Substitutions in an antibody Fv against an HxlR family regulator

The target was a bacterial transcriptional regulator of the HxlR family: MPTKEVCCPVEVTLKIIGGRWKVLIIHHLLNGTMRFNELQRSLTGITHRTLSRQLREMEMHQLIVRNNFNEIPPRVEYSLSPLGHSLKTILLSMDEWGRKYSAVAK

The starting Fv, with its heavy chain (HC) and light chain (LC) each numbered sequentially, was: VH: QVQLVQSGAEVKKPGSSVKVSCKASGGTFNYRIIHWVRQAPGQGLEYLGYINPQTGLINYNEKFKGRVTITADKSTSTAYMELSSLRSEDTAVYYCARTTYPSADSYLDYWGQGTMVTVSS VL: DVVMTQSPLSLPVTLGQPASISCRSSQSLLGSDLNLFFYWFQQRPGQSPRRLIYKVSERDSGVPDRFSGSGSGTDFTLKISRVEAEDVGVYYCMQIGVLLLTFGQGTKLEIK

A model of the two together, with the target as the first chain:
């Protein structure tokens, strides 16, 4: 079913990066390429199945790319695409806001 | 080998429109991004835009925004590029090419054979 | 917007000699990752472009090992160690931008 144009552009952003995990995955990948197990360890409480689904959806939306290095054994890593990197300023703003809120709550 | 088959050559008059088709063979069309690139005689490659049929994301080179429309028909595994208000400088070979999810090594990995569009009075 | 500038635009080469093509982008959109979104394409006379090199330096299937790619940041190079008659054509670099792909102007390789 084709998606109709949404009235609020932030809804497009939420559709693409919304939820519990995608922003956190992008946040970690801003620091560089990571293997699946490294991502899983950095995301407390995520299951293998959930992480796999999140990464698949993010690949579909062109936010990340999966890289296969031709090694034995095979090394597969995830990186932000250029589109994924363009979200950096948004994530930095979210991080800044969260830090300020956390400081007030203490 | 050609995995993208494009429609045949067209001769058009200035001010008209042309619609070029690109049919993907094999596999699922929904997991492929279809790009459109053109090449005027003796000139370099010029990027027009793309469609991601899985997500519905479409983007156009600003140079052509307002004149180019890119669409896809999932049921026939066919992408289309339509260029309106044709001018003589739109005379070119028009190519489709693909990027296959989920691999970074799939950007523009296969190209169609090209469609010559000639705009002459 | 990223602008890709190739040098030279015309490259006459003696058969059997090496050839080198430079490509410079106006800015790098890639982070510290070595997995760069940079590509080389070959277009032989009368043919569609074909991908030659991906991820800066990885040869596509069926590409002879006399072709090699290198580079980082904004400067990239395609080298042919020994030019053969079948290498005649136009070579394009390409970088993936945020929403669009950007090609260099092309380098026409000819046997002199």

Every structure and outcome described here was predicted by a model, and none was measured in an experiment.

LC D33E + LC F37W was predicted to impair binding relative to the starting design. Both substitutions lay in CDR-L1, one lengthening an acidic side chain and the other enlarging an aromatic ring. Neither design could be placed reliably on the target, so there were no contacts to explain the result.

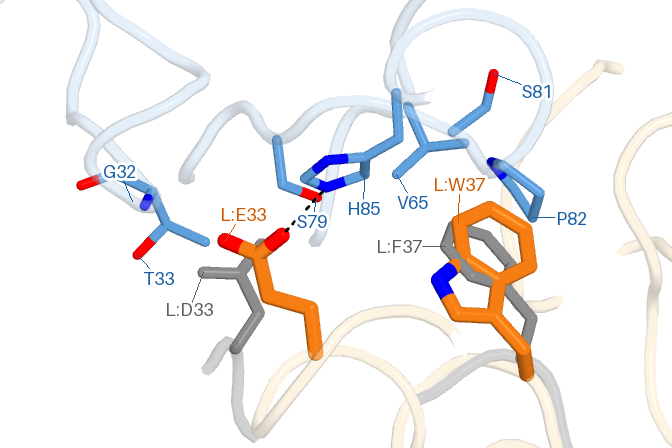
LC D33E + LC F37W near target V65, S81, P82 and H85, with old side chains gray, new ones orange and target residues blue. The close-ups each come from a single predicted structure, whose polar contacts are dashed; only those that persist from model to model count as bonds in the text.

LC F37W was evaluated alone, and the prediction for binding was unfavorable. The binding geometry was again unresolved. In this background, tryptophan was a setback even without the change at LC position 33, and the starting design remained the running best.

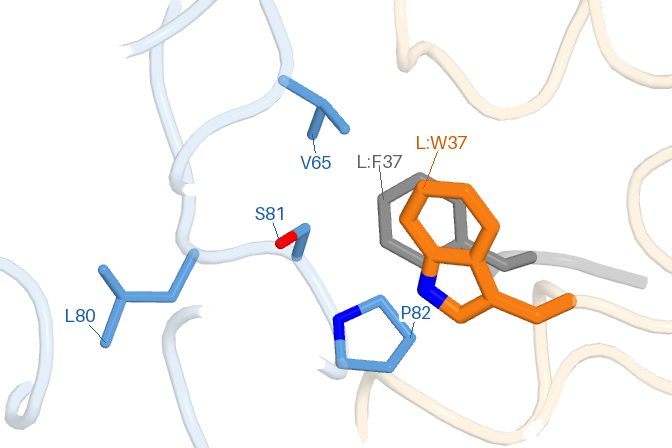
LC F37W beside target V65, L80, S81 and P82.

Once HC P102I was introduced in CDR-H3, the Fv was predicted to become a tighter binder. A credible complex now emerged, although the isoleucine only grazed target E59 and R66. Proline restricts the backbone and lacks an amide hydrogen, so the benefit may have come more from freeing the loop than from new side-chain packing. This variant became the running best.

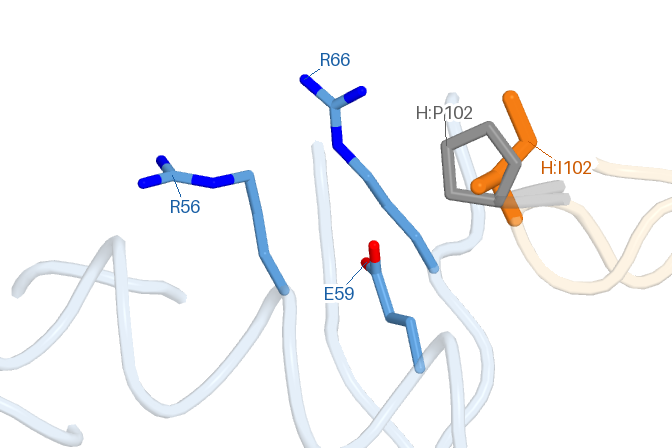
HC P102I with target R56, E59 and R66.

With LC F37Y in place, the Fv was expected to bind the target much more loosely. The phenylalanine had rested against target V65, S81 and P82, whereas the tyrosine variant had no dependable placement. The only addition was a hydroxyl at the ring tip, which may have been costly to bury against this largely nonpolar patch. Phenylalanine stayed.

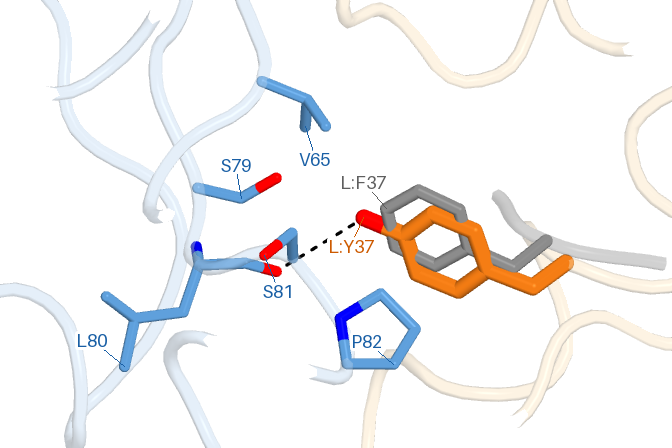
LC F37Y near target V65, S79, S81 and P82.

In terms of predicted binding, LC F37G + LC I96L was a large step backward from the running best. Glycine removed the ring that had covered target V65, S81 and P82, while leucine moved the branch point of a CDR-L3 side chain that had also met target P82. The complex was no longer well defined. Lost packing around that proline was a plausible cause, though the two effects could not be separated, and both substitutions were discarded.

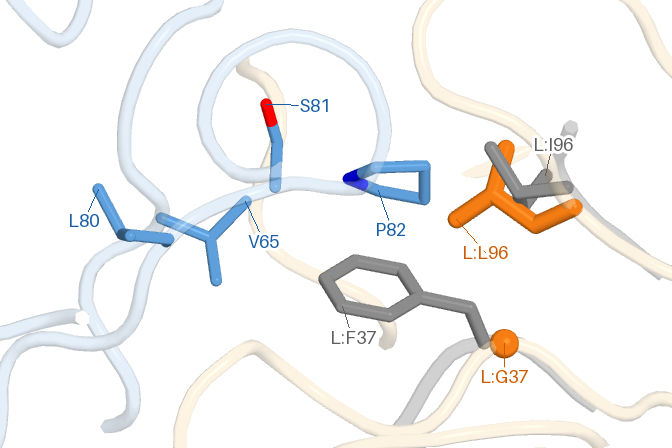
LC F37G + LC I96L, laid onto the earlier design's pose, with target V65, L80, S81 and P82.

HC T55R + LC K55H was computed to impair binding severely. The CDR-H2 threonine had sat against target M60 and H61, whereas the CDR-L2 lysine had made no lasting contact, and the variant found no convincing position on the target. A long, charged arginine may have fitted poorly where a compact residue had met the helix, although an indirect effect of the histidine remained possible. The running best was unchanged.

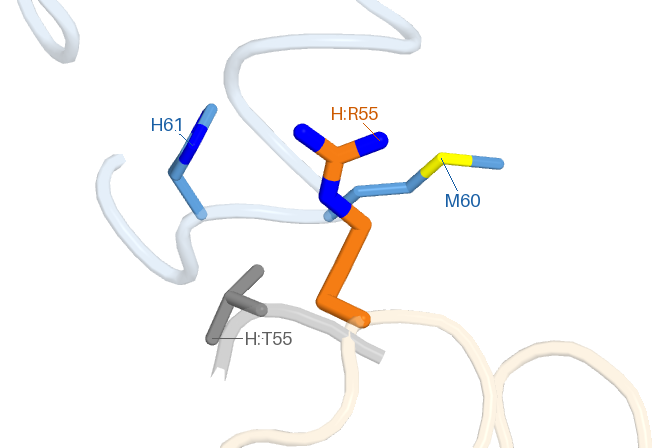
HC T55R beside target M60 and H61.

HC I102G + LC F37W was evaluated next, and the computed call was favorable. Where isoleucine had only brushed target E59 and R66, glycine formed a main-chain hydrogen bond with the backbone of target R66, a strand residue. Tryptophan covered target V65, S81 and P82 as phenylalanine had, and HC N52 lost its packing against target Q62. Removing a side chain may have let CDR-H3 approach the strand more closely. Tryptophan had been unfavorable in the starting design, so either its effect depended on context or the glycine outweighed it. Both were carried forward.

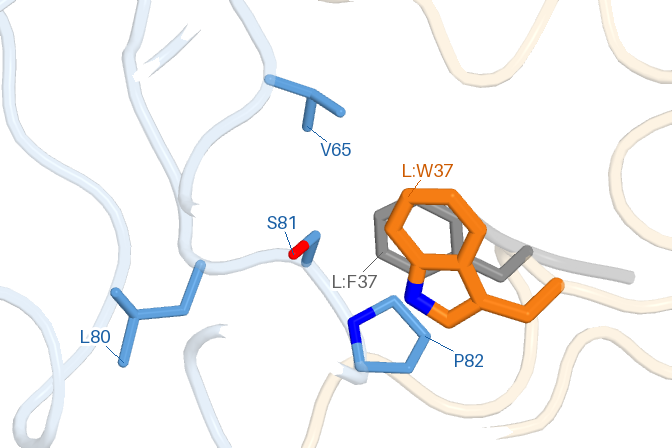
LC F37W with target V65, L80, S81 and P82.

Once HC Y50L + HC G102W + LC I96L + LC V98W was introduced, the Fv was predicted to become a far weaker binder. All four positions had been in use: HC Y50 had packed against and hydrogen-bonded to target Q62, HC G102 had paired with the backbone of target R66, LC I96 had met target P82, and LC V98 had lain against target L83 and S86. No trustworthy complex remained. Crowding by the tryptophans or loss of the tyrosine could have been responsible, and the whole set was dropped.

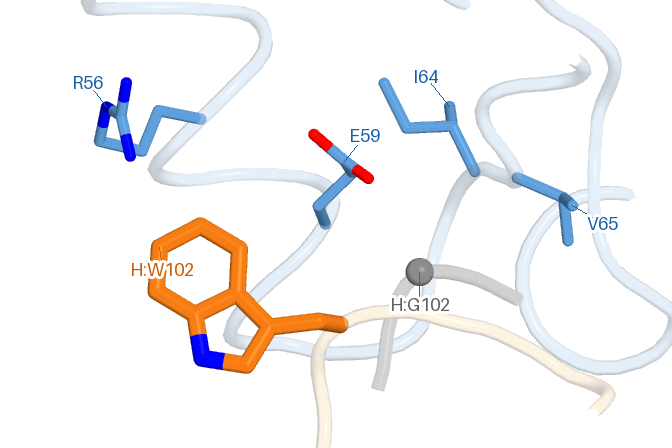
HC G102W among target R56, E59, I64 and V65.

With HC L57V + LC V98I in place, the Fv was predicted to hold the target far more loosely. The CDR-H2 leucine had made only glancing contact with target Q62, while the CDR-L3 valine had fitted against target L83 and S86. Although each side chain changed by just one carbon, the variant lost its defined binding geometry. The earlier contacts did not explain so large an effect, and neither substitution was kept.

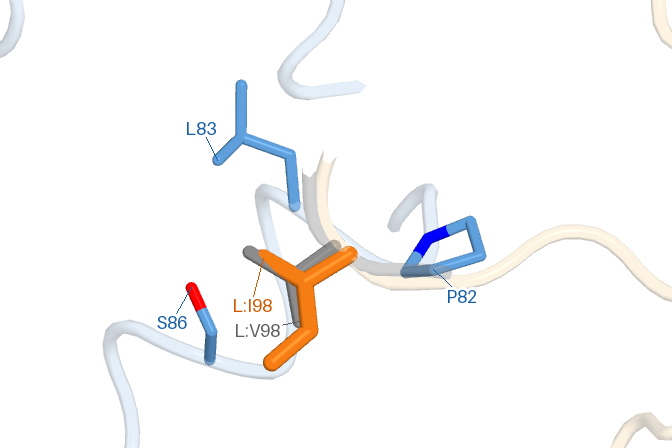
LC V98I next to target P82, L83 and S86.

In terms of modelled binding, LC W37M + LC L99Y was a step backward from the running best. Methionine still reached target V65 but gave up target S81 and P82. Tyrosine met target L83 as leucine had, and LC V98 gained packing against target P82. The likeliest reading was that a narrow, flexible side chain could not replace a broad ring, though the tyrosine may have contributed. The pair was set aside.

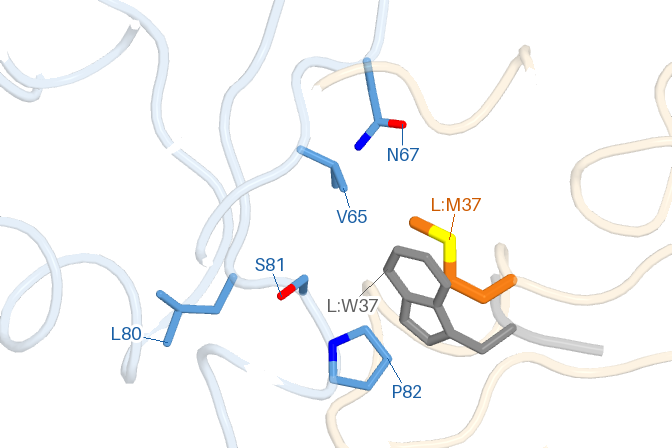
LC W37M near target V65, N67, S81 and P82.

LC G31Y + LC V98E was predicted to improve binding. The CDR-L1 glycine had scarcely reached target H85, whereas tyrosine lay against both target P82 and H85. Glutamate kept the contact with target S86 and exchanged target L83 for P82. Elsewhere, LC S32 gained a hydrogen bond to target H85 and HC L57 settled against target I16, while LC I96 lost its packing with target P82. Fuller coverage of the start of this target helix may have explained the gain, and the pair entered the running best together.

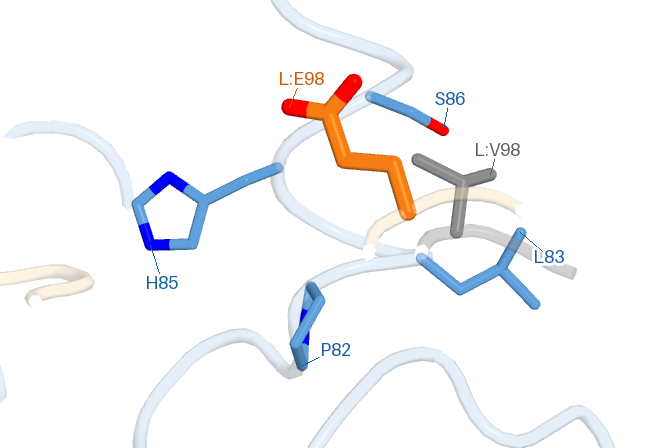
LC V98E with target P82, L83, H85 and S86.

HC S103I + LC G97Y was assessed for its effect on binding, and the prediction was strongly unfavorable. Isoleucine touched target V65 and R66 as lightly as serine had, and tyrosine only skimmed target P82, where glycine had skimmed both P82 and L83. The Fv shifted. HC A104 gained packing with target V65 and a backbone hydrogen bond with target R66, and HC N52 packed against target Q62 again, but HC L57 lost its packing with target I16 and LC S32 its bond to target H85. The added bulk may have displaced the Fv from a better arrangement, and the variant was dropped.

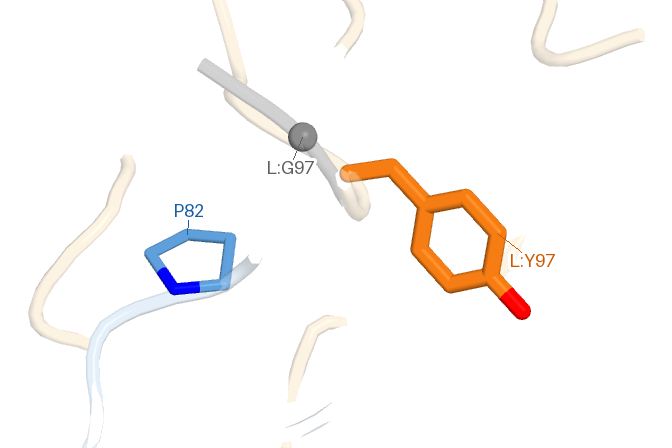
LC G97Y beside target P82.

Once HC Y101P + HC A104I was introduced in CDR-H3, the Fv was expected to be a weaker binder. Tyrosine had spanned target E59 and M60, but proline reached only M60. Isoleucine turned a faint contact with target V65 into packing, and new hydrogen bonds joined LC S32 to the backbone of target L30 and LC K55 to target N67. These gains apparently did not repay the loss of the aromatic ring or the stiffening of the loop, so the running best stood.

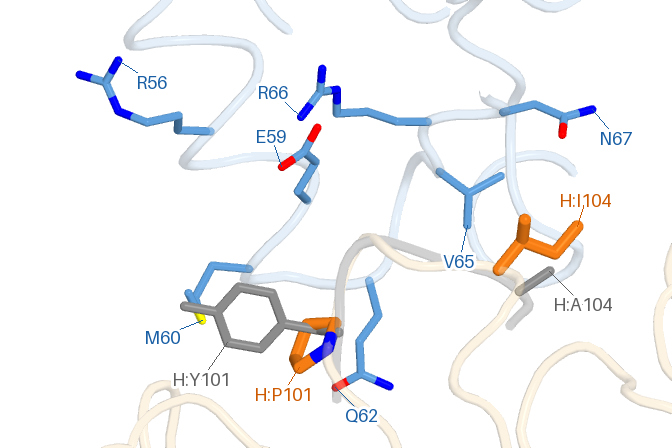
HC Y101P + HC A104I with target E59, M60, V65 and N67.

With HC Q54E + HC T55V + LC I96V + LC L99F in place, the Fv was predicted to bind the target more tightly. Glutamate lay against target M60 as glutamine had. HC V55 preserved the packing with target M60 and H61 and added a backbone hydrogen bond to target K15. LC position 96 stayed marginal at target P82, while phenylalanine reached target L83, which leucine had by then ceased to contact steadily. Valine is a nonpolar near-match for threonine in shape, and phenylalanine offers a larger nonpolar surface than leucine, so either could have helped. All four were carried forward, with their separate contributions unknown.

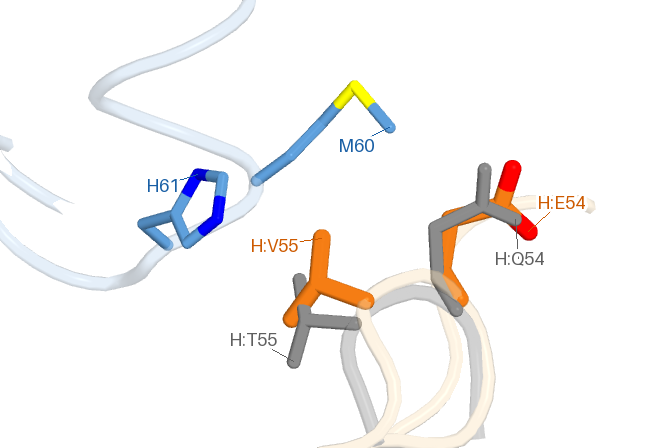
HC Q54E + HC T55V beside target M60 and H61.

In terms of computed binding, LC Y31E + LC F99L was a loss relative to the running best. Glutamate abandoned target P82 and H85 for a faint contact with target K88, and leucine only brushed target L83. The Fv moved, losing the hydrogen bonds from HC V55 to target K15 and from LC S32 to target H85, along with the packing of HC L57 against target I16. This suggested that one or both aromatic rings steadied the wider interface, and both rings were retained.

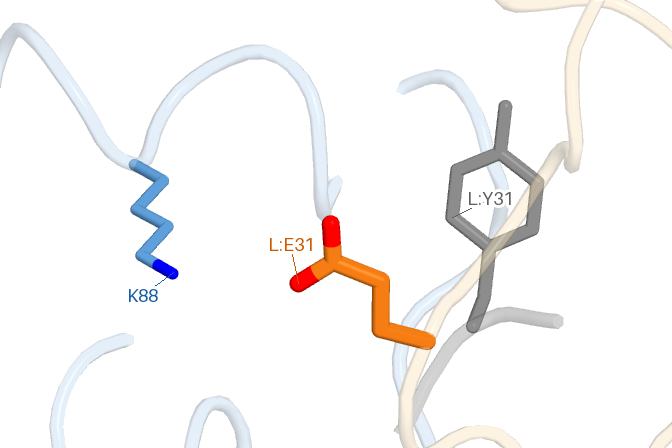
LC Y31E with target K88, the old binder laid onto the new pose.

HC S103G + LC W37L was expected to weaken binding greatly. Glycine kept just a light touch on target R66, where serine had also grazed target V65. Leucine, like methionine before it, held target V65 but lost S81 and P82. The Fv shifted and again gave up its hydrogen bonds to target K15 and H85 and its packing with target I16. The recurring pattern pointed to a need for a broad ring at LC position 37, although a looser CDR-H3 could also have mattered. Neither substitution was kept.

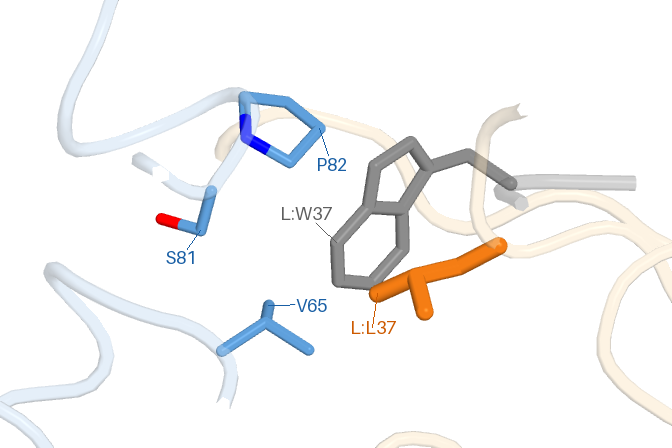
LC W37L near target V65, S81 and P82.

The best design overall carried HC Q54E + HC T55V + HC P102G + LC G31Y + LC F37W + LC I96V + LC V98E + LC L99F. It had a confidently modelled interface and was predicted to bind far better than the starting Fv.

Its sequence was: VH: QVQLVQSGAEVKKPGSSVKVSCKASGGTFNYRIIHWVRQAPGQGLEYLGYINPEVGLINYNEKFKGRVTITADKSTSTAYMELSSLRSEDTAVYYCARTTYGSADSYLDYWGQGTMVTVSS VL: DVVMTQSPLSLPVTLGQPASISCRSSQSLLYSDLNLWFYWFQQRPGQSPRRLIYKVSERDSGVPDRFSGSGSGTDFTLKISRVEAEDVGVYYCMQVGEFLLTFGQGTKLEIK

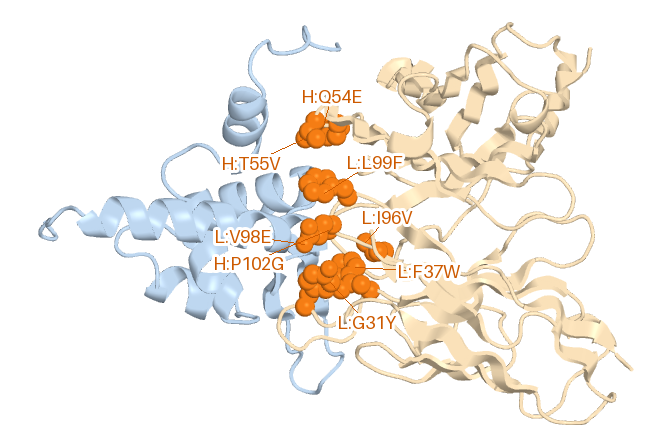
The whole final complex, with the target pale blue, the binder pale orange and side chains that differ from the start as orange spheres.

Taken together, the predictions favored aromatic light-chain residues around target P82: LC W37 over target V65, S81 and P82, LC Y31 against target P82 and H85, and LC F99 against target L83. LC E98 added packing at target P82 and S86, and LC S32 a hydrogen bond to target H85. On the heavy chain, they favored glycine at position 102 for backbone pairing with target R66, an aromatic Y101 across target E59 and M60, and a compact V55 against target M60 and H61. HC Y31 at target R56, HC E54 at target M60, HC L57 at target I16, and HC I33, Y50 and N52 around target Q62 completed the modelled interface.

The predictions disfavored tyrosine or nonaromatic residues at LC position 37, proline at HC positions 101 and 102, arginine at HC position 55, and large rings at HC position 102 or LC positions 97 and 98. Most of these preferences came from combined substitutions, so they were better supported as combinations than as rules for single residues.